Interviewer: The target is a T5orf172 domain-containing protein from Pseudomonadota, with this sequence: MSFDYERRGGFIYFIQESELRNIKIGFTSSHPEKRLRSLACGNSQELKIIGLKIDSKPLEAKLHKRFGDLHVRNEWYRPGEELMAYIDRLEYGSAFEEELQQFVKVPGR

The starting minibinder is: SIYFIVLEGYQKYMTKKEDEKLRKLLENKKYDEAEEYLLKLAIPIIKKLAKESDDPEAFLKKFSKRKLKRIAKFAKDFFRVKVEDLLQ

This is the structural model for those sequences.
């Protein structure tokens, strides 16, 4: 409750689509899985969070500049070597996402 | 994921006194103490979350001691960034 005013601190997320393999780099101050569900409503491909970085929104802007050569459209990027390496080195990267996939669903939300 | 379910549990179920204590620890950069405090708070929060689930025993079985420590570290990192933004 007391942290609801925070708009710049949160999660930078990396969401990959199943077929074209492009990666969305985005930010949310709250729950990345809510963002995943929202994106899935408008997307015919399966979507998966492949990495998280707990940080602030200014870092997102720096990442968009850093990976600009991979840009496809909007906030989507090709899965180039430098981007995949960045994601693989995240504390909450592929090993963290593997652990998330072992998650047993909690019904009734 | 259980990480975000428990994180939401902290935000929903921490009392004002618990929230204030956590905030003071983080403001004073006592991150190890904040992490340990969140670990202690995780147990009652997980029990409340289990009662809200369709199968409380299955829900509780998801949590090992190691997993709880990782969740506490994850939550501490999240709340740290939120506190740092408030101090800006």
């Amino acid at each position: 409750m007391s942290f609801d005013y925070e708009r710049r601190g949160g999660f930078i997320y990396f969401i990959q689509e199943s077929e074209l393999r492009n990666i969305k780099i985005g930010f949310t101050s709250s729950h990345p899985e809510k963002r995943l569900r929202s994106l899935a409503c408008g997307n015919s491909q399966e979507l998966k969070i492949i990495g998280l970085k707990i940080d602030s929104k200014p870092l997102e802007a720096k990442l968009h500049k850093r990976f600009g050569d991979l840009h496809v459209r909007n906030e989507w990027y090709r899965p180039g070597e430098e981007l995949m390496a960045y994601i693989d080195r995240l504390e909450y990267g592929s090993a963290f996402e593997e652990e998330l996939q072992q998650f047993v669903k909690v019904p009734g939300r | 994921s259980i990480y975000f379910i428990v994180l939401e549990g902290y935000q929903k179920y921490m009392t004002k006194k618990e929230d204030e204590k956590l905030r003071k620890l983080l403001e004073n950069k006592k991150y190890d103490e904040a992490e340990e405090y969140l670990l202690k708070l995780a147990i009652p929060i997980i029990k409340k979350l289990a009662k809200e689930s369709d199968d409380p025993e299955a829900f509780l079985k998801k949590f090992s001691k190691r997993k709880l420590k990782r969740i506490a570290k994850f939550a501490k990192d999240f709340f740290r960034v939120k506190v740092e933004d408030l101090l800006q």

Designer: All structures and binding effects here are a model's predictions, presumably reasonable but not measured.

Interviewer: What about p.Asp19Glu, p.Lys67Asn and p.Asp85Asn in the binder?

Designer: Asp19 grazes target Ser2 and Phe3, Lys67 pairs with target Glu99, and Asp85 contacts target Arg8 and Gly9. The variant is predicted to bind worse. Glu19 hydrogen-bonds to target Ser2's backbone, but neutralizing the other two costs a salt bridge and a backbone hydrogen bond, probably outweighing that gain.

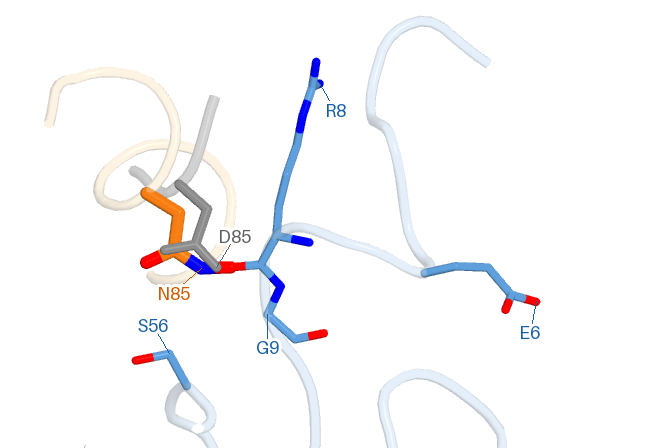
p.Asp85Asn near target Arg8 and Gly9, with the old side chain gray, the new one orange and target residues blue. These views use one predicted model apiece and draw its polar contacts as dashes; the discussion ignores those that don't recur across predictions.

Interviewer: And p.Asp19Thr with p.Arg23Trp?

Designer: Asp19 is peripheral, and Arg23 has no lasting target contact. Predicted binding is about unchanged, so the starting design remains the template. Neither replacement engages the target.

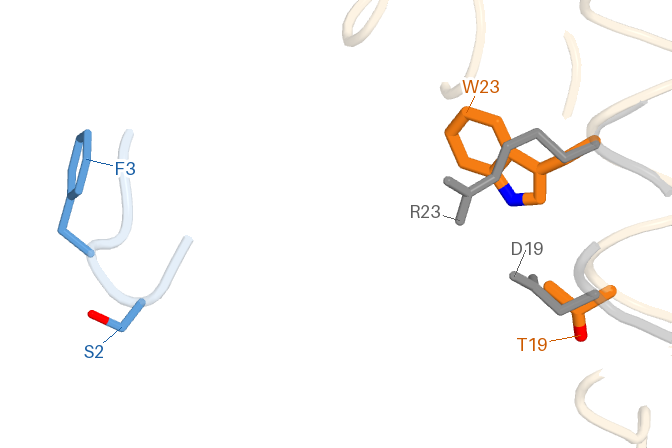
p.Asp19Thr and p.Arg23Trp with target Ser2 and Phe3.

Interviewer: How do p.Phe4Lys, p.Lys67Tyr and p.Lys73Pro fare?

Designer: Phe4 nestles among target Phe11, Pro32, Glu33 and Leu52, while the lysines pair with target Glu99 and Glu91. This variant is predicted to bind far worse, with no reliable placement. Charge in a greasy pocket, lost salt bridges and proline in a helix could each contribute.

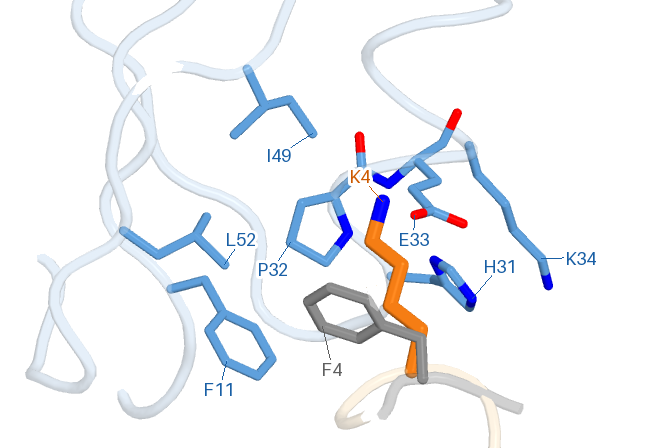
p.Phe4Lys laid onto the template's pose, near target Phe11, Pro32, Glu33 and Leu52.

Interviewer: What about p.Lys62Met, p.Lys82Glu and p.Leu86Glu?

Designer: Lys62 touches target Val104, Lys82 hydrogen-bonds to the backbone of target Gly9 and Ser29, and Leu86 is free. The model predicts worse binding. Met62 keeps its contact, Glu86 finds none, and Glu82 pairs with target Arg7 instead. Glutamate cannot donate hydrogen bonds to backbone carbonyls, which may explain the loss.

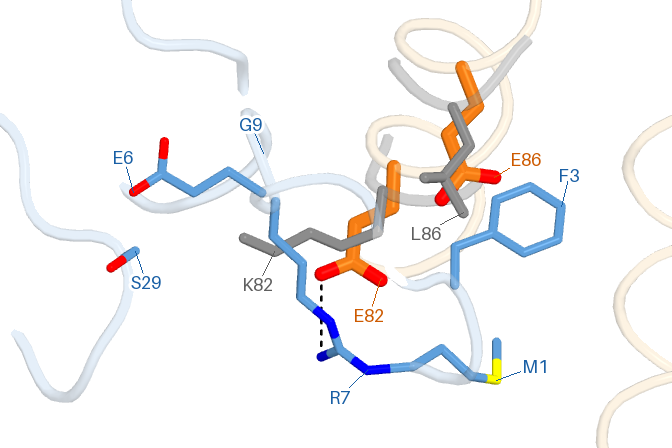
p.Lys82Glu and p.Leu86Glu near target Arg7, Gly9 and Ser29.

Interviewer: And p.Ser1Gln with p.Lys67Gln?

Designer: Ser1 touches target Leu100 and hydrogen-bonds through its backbone to target Glu33; Lys67 pairs with target Glu99. The pair is predicted to bind worse, and its pose is uncertain. Either added bulk or lost charge might be responsible.

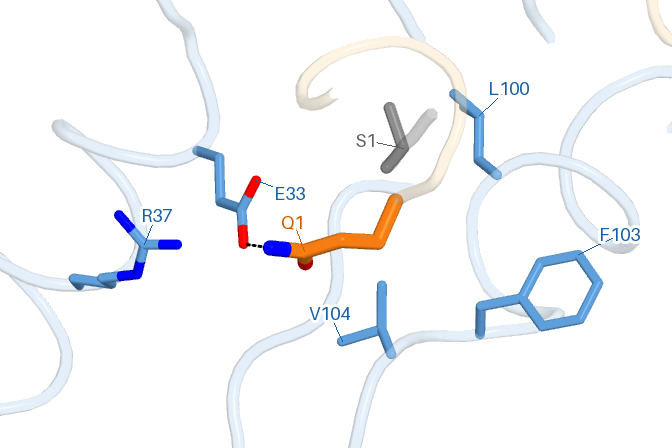
p.Ser1Gln near target Glu33 and Leu100.

Interviewer: What do p.Ile2Phe, p.Asp19Thr and p.Phe59Met do?

Designer: Only Asp19 reaches the target, and faintly. The variant is predicted to bind about as well as the template, which stays. No replacement makes a stable contact.

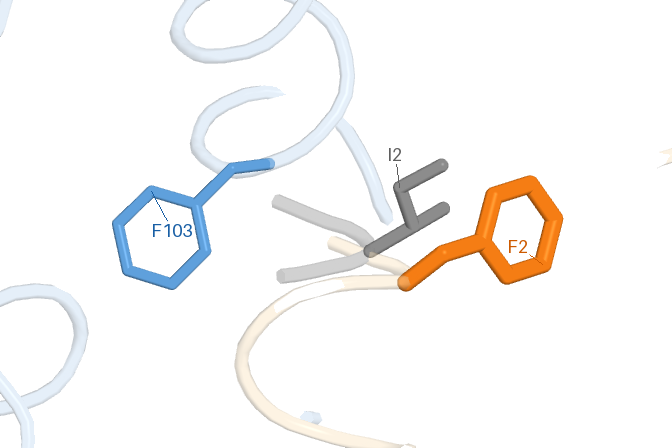
p.Ile2Phe with target Phe103.

Interviewer: How about p.Tyr3Met, p.Lys62Arg and p.Asp85Glu?

Designer: Tyr3 lies against target Phe96 and hydrogen-bonds to target Glu99. Lys62 touches target Val104, and Asp85 target Arg8 and Gly9. Worse binding is predicted. Glu85 preserves its contacts and Met3 retains target Phe96, but the hydroxyl's bond disappears. Arg62 pairs with target Glu99 while binder Arg70 lets go, perhaps merely trading salt bridges.

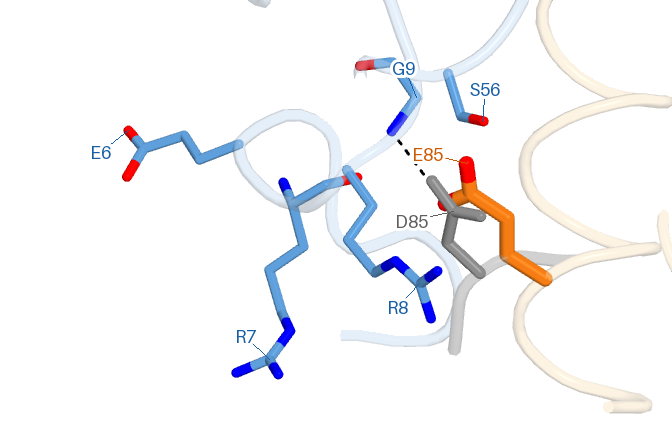
p.Asp85Glu near target Arg8 and Gly9.

Interviewer: And p.Asp85Ser with p.Leu86Phe?

Designer: Asp85 holds target Arg8 and Gly9, while Leu86 has no regular partner. This variant is predicted to bind better and becomes the template. Ser85 still touches target Arg8, and Phe86 reaches target Glu6. Added packing or less negative charge near that glutamate could help.

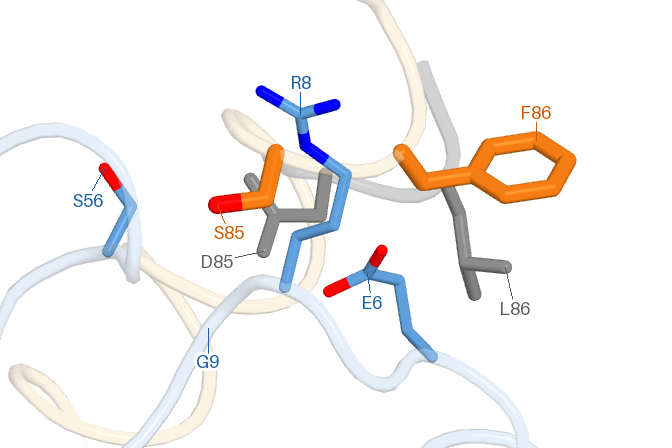
p.Asp85Ser and p.Leu86Phe near target Glu6 and Arg8.

Interviewer: What follows from p.Phe74Leu and p.Val81Ser?

Designer: Phe74 sits among target Phe11, Ile54, Tyr92 and Phe96; Val81 rests on target Gly9, Ile54 and Asp55. The prediction is far worse binding. Leu74 retains only target Phe11 and Tyr92, and Ser81 exchanges packing for a hydrogen bond to target Gly10's backbone. Both abandon target Ile54, suggesting this hydrophobic patch needs filling.

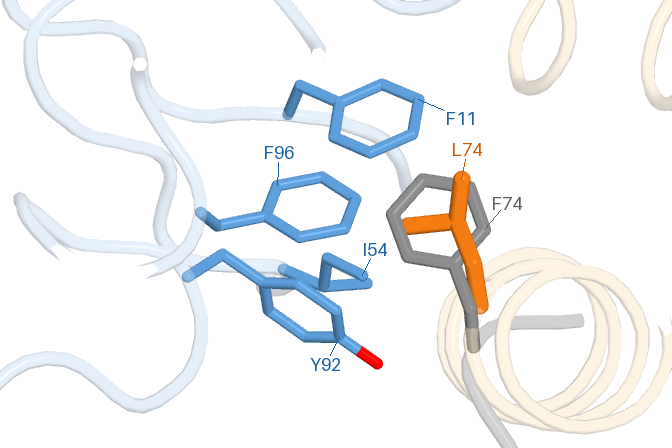
p.Phe74Leu among target Phe11, Ile54, Tyr92 and Phe96.

Interviewer: And p.Ser1Ala with p.Tyr3Asp?

Designer: Ser1 contacts target Glu33 and Leu100, and Tyr3 target Phe96 and Glu99. They are predicted to bind far worse once substituted, with no dependable pose. Aspartate may be repelled by this acidic helix, though alanine could share the blame.

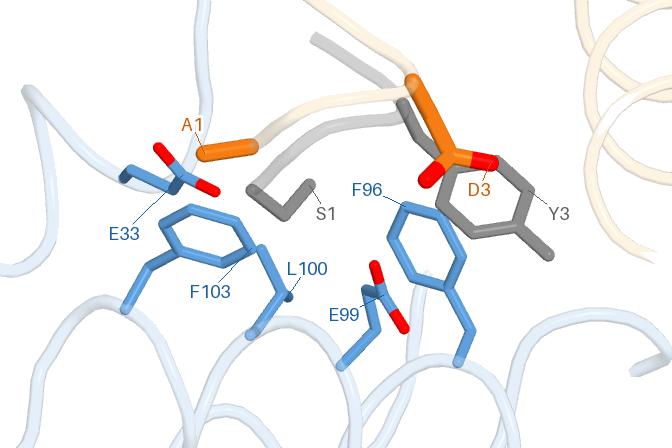
p.Ser1Ala and p.Tyr3Asp near target Glu33, Phe96 and Glu99.

Interviewer: What about p.Leu7Ala, p.Asp54Gly and p.Phe74Ser?

Designer: Leu7 and Phe74 both cover target Phe11; binder Asp54 lies in a loop without target contact. Predicted binding is far worse, and the model cannot settle on a placement. The shorter side chains probably hollow out the interface's hydrophobic center.

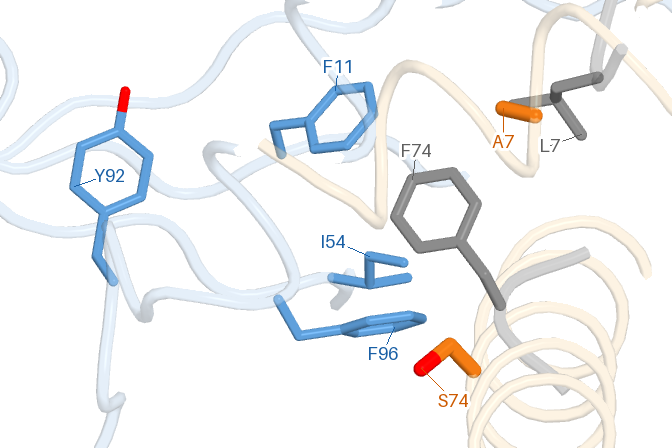
p.Phe74Ser and p.Leu7Ala near target Phe11, Ile54, Tyr92 and Phe96.

Interviewer: How do p.Lys62Leu, p.Phe78Tyr and p.Phe86Glu fare?

Designer: Lys62 is now free, Phe78 touches target Phe11, and Phe86 target Glu6. The combination is predicted to bind far worse. Leu62 stays free and Tyr78 adds target Tyr5, but Glu86 leaves target Glu6, possibly through charge repulsion.

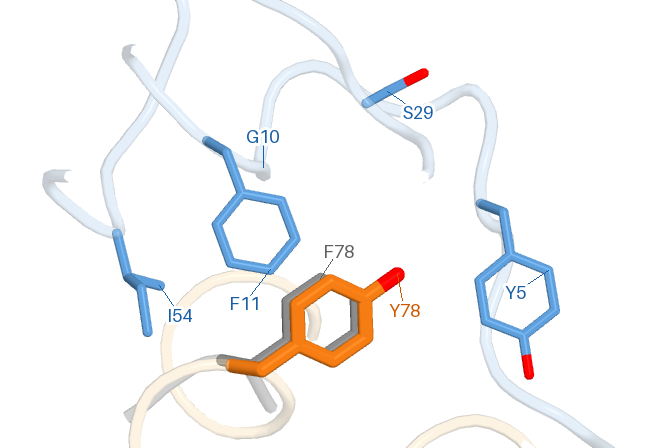
p.Phe78Tyr near target Tyr5 and Phe11.

Interviewer: And p.Ser1Gln with p.Ser85Glu?

Designer: Ser1 meets target Glu33 and Leu100, and Ser85 target Arg8. Far worse binding is expected, without a trustworthy pose. Glu85 keeps its contacts in an earlier variant, whereas both Gln1 variants lack a clear pose, so suspicion falls on glutamine.

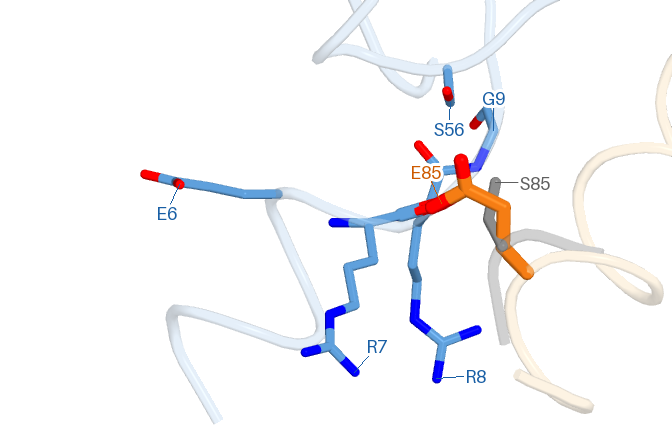
p.Ser85Glu near target Glu6 and Arg8.

Interviewer: What about p.Arg23Phe with p.Phe78Tyr?

Designer: In this template, Arg23 leans on target Phe3, and Phe78 on target Phe11. The variant is predicted to bind better and takes over as template. Phe23 and Phe86 meet target Met1, while Tyr78 keeps its packing and hydrogen-bonds to target Ser29's backbone. Both gains plausibly help, so tyrosine's earlier setback may reflect its companions.

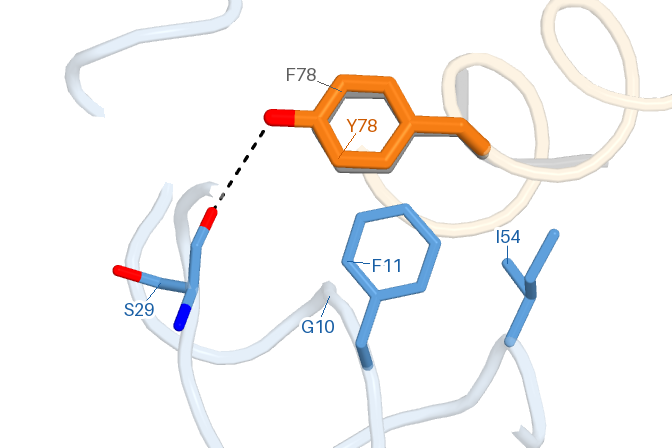
p.Phe78Tyr near target Phe11 and Ser29.

Interviewer: And p.Tyr3Gln with p.Phe86Leu?

Designer: Tyr3 touches target Phe96 and Glu99, and Phe86 target Met1 and Glu6. Here the model predicts far worse binding. Gln3 retains only target Phe96, Leu86 only target Glu6, and binder Leu7 leaves target Phe11. The thinner packing may be responsible.

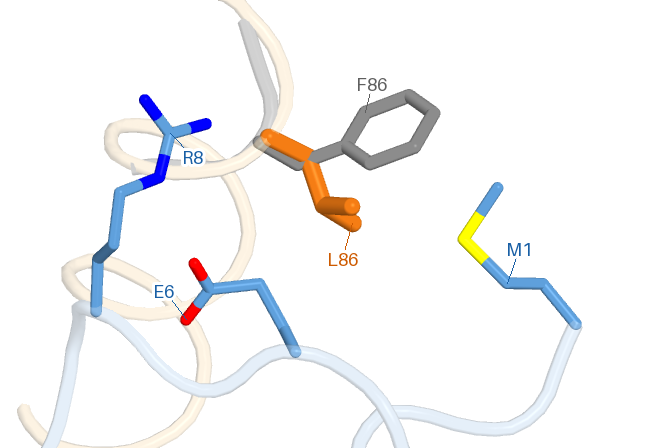
p.Phe86Leu near target Met1 and Glu6.

Interviewer: What do p.Glu8His and p.Tyr78Ile do?

Designer: Glu8 rests against target His31, and Tyr78 contacts target Phe11 and Ser29. The variant is predicted to bind far worse. His8 disengages, and binder Phe86 loses target Glu6. Ile78 touches target Gly10, Phe11 and Ile54, which apparently cannot compensate for those losses and the missing hydroxyl.

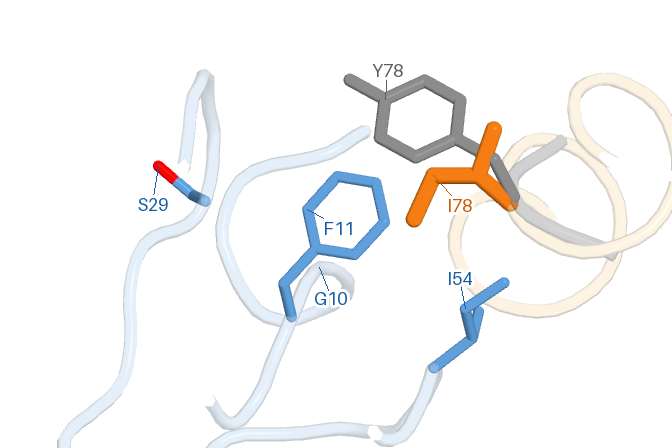
p.Tyr78Ile near target Gly10, Phe11, Ser29 and Ile54.

Interviewer: How about p.Phe79Val with p.Lys82Gln?

Designer: Phe79 meets target Phe3, and Lys82 hydrogen-bonds to the backbone of target Glu6, Gly9 and Ser29. Binding is predicted to be far worse. The pose shifts: Val79 touches target Ser2 and Phe3, while Gln82 holds only target Gly9. Lysine's long, charged arm probably helps organize these loops, though valine may matter too.

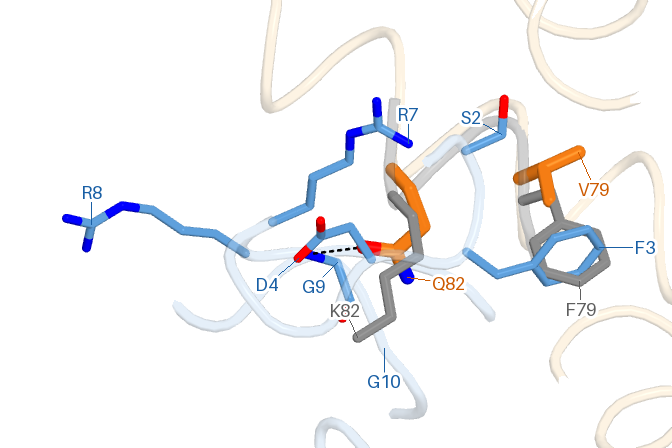
p.Lys82Gln and p.Phe79Val near target Ser2, Phe3 and Gly9.

Interviewer: And p.Tyr3Gln, p.Asp19Asn and p.Phe86Leu?

Designer: Tyr3 contacts target Phe96 and Glu99, Asp19 target Phe3 and Met1's backbone, and Phe86 target Met1 and Glu6. This variant is predicted to bind better and becomes the template. Gln3 touches target Phe96 and Leu100 and, like binder Ser1, hydrogen-bonds to target Glu97. Binder Ile2 and Lys67 also engage target Leu100, and Leu86 keeps target Glu6. Only p.Asp19Asn separates this from the earlier, far worse pair, yet Asn19 merely brushes the target, so its own contacts don't explain the reversal.

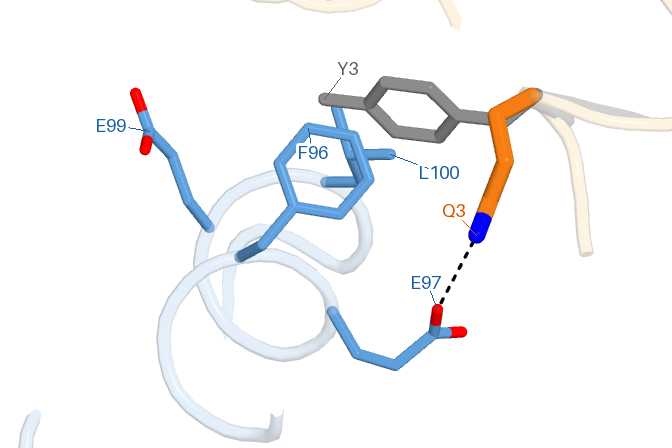
p.Tyr3Gln near target Phe96, Glu97, Glu99 and Leu100.

Interviewer: Which design comes out best?

Designer: That one, with a confidently modelled interface and far better predicted binding than the start. It carries p.Tyr3Gln, p.Asp19Asn, p.Arg23Phe, p.Phe78Tyr and p.Asp85Ser, with Leu86 restored: SIQFIVLEGYQKYMTKKENEKLFKLLENKKYDEAEEYLLKLAIPIIKKLAKESDDPEAFLKKFSKRKLKRIAKFAKDYFRVKVESLLQ

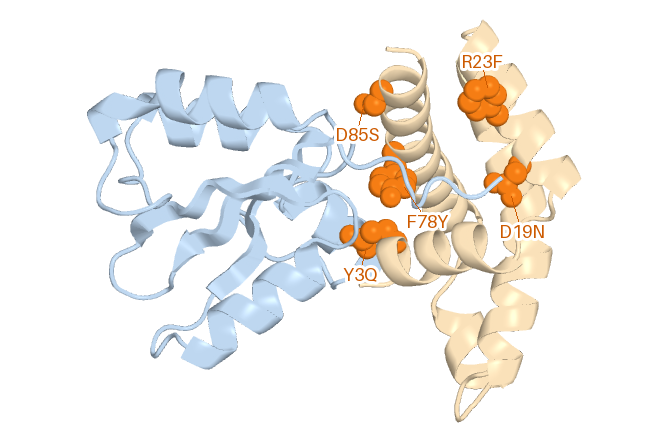
The final complex, target pale blue and binder pale orange, with side chains differing from the start as orange spheres.

Interviewer: What does this target want from a binder?

Designer: The predictions favor large hydrophobic side chains around target Phe11, Leu52, Ile54 and Phe96, supplied by binder Phe4, Leu7, Phe74 and Val81. Binder Tyr78 adds a ring and a hydroxyl, Lys82 bonds to the target's loop backbone, and Phe23 and Phe79 cover the target's N-terminal segment. Basic binder residues such as Arg70 and Lys73 complement target Glu99 and Glu91. Serine suits binder positions 1 and 85, while Gln3 is favored only alongside Asn19.

They disfavor shrinking or charging the hydrophobic center, replacing Ser1 or Lys82, and placing acids at binder positions 3 or 86. Since substitutions come in groups, these individual preferences remain inferences.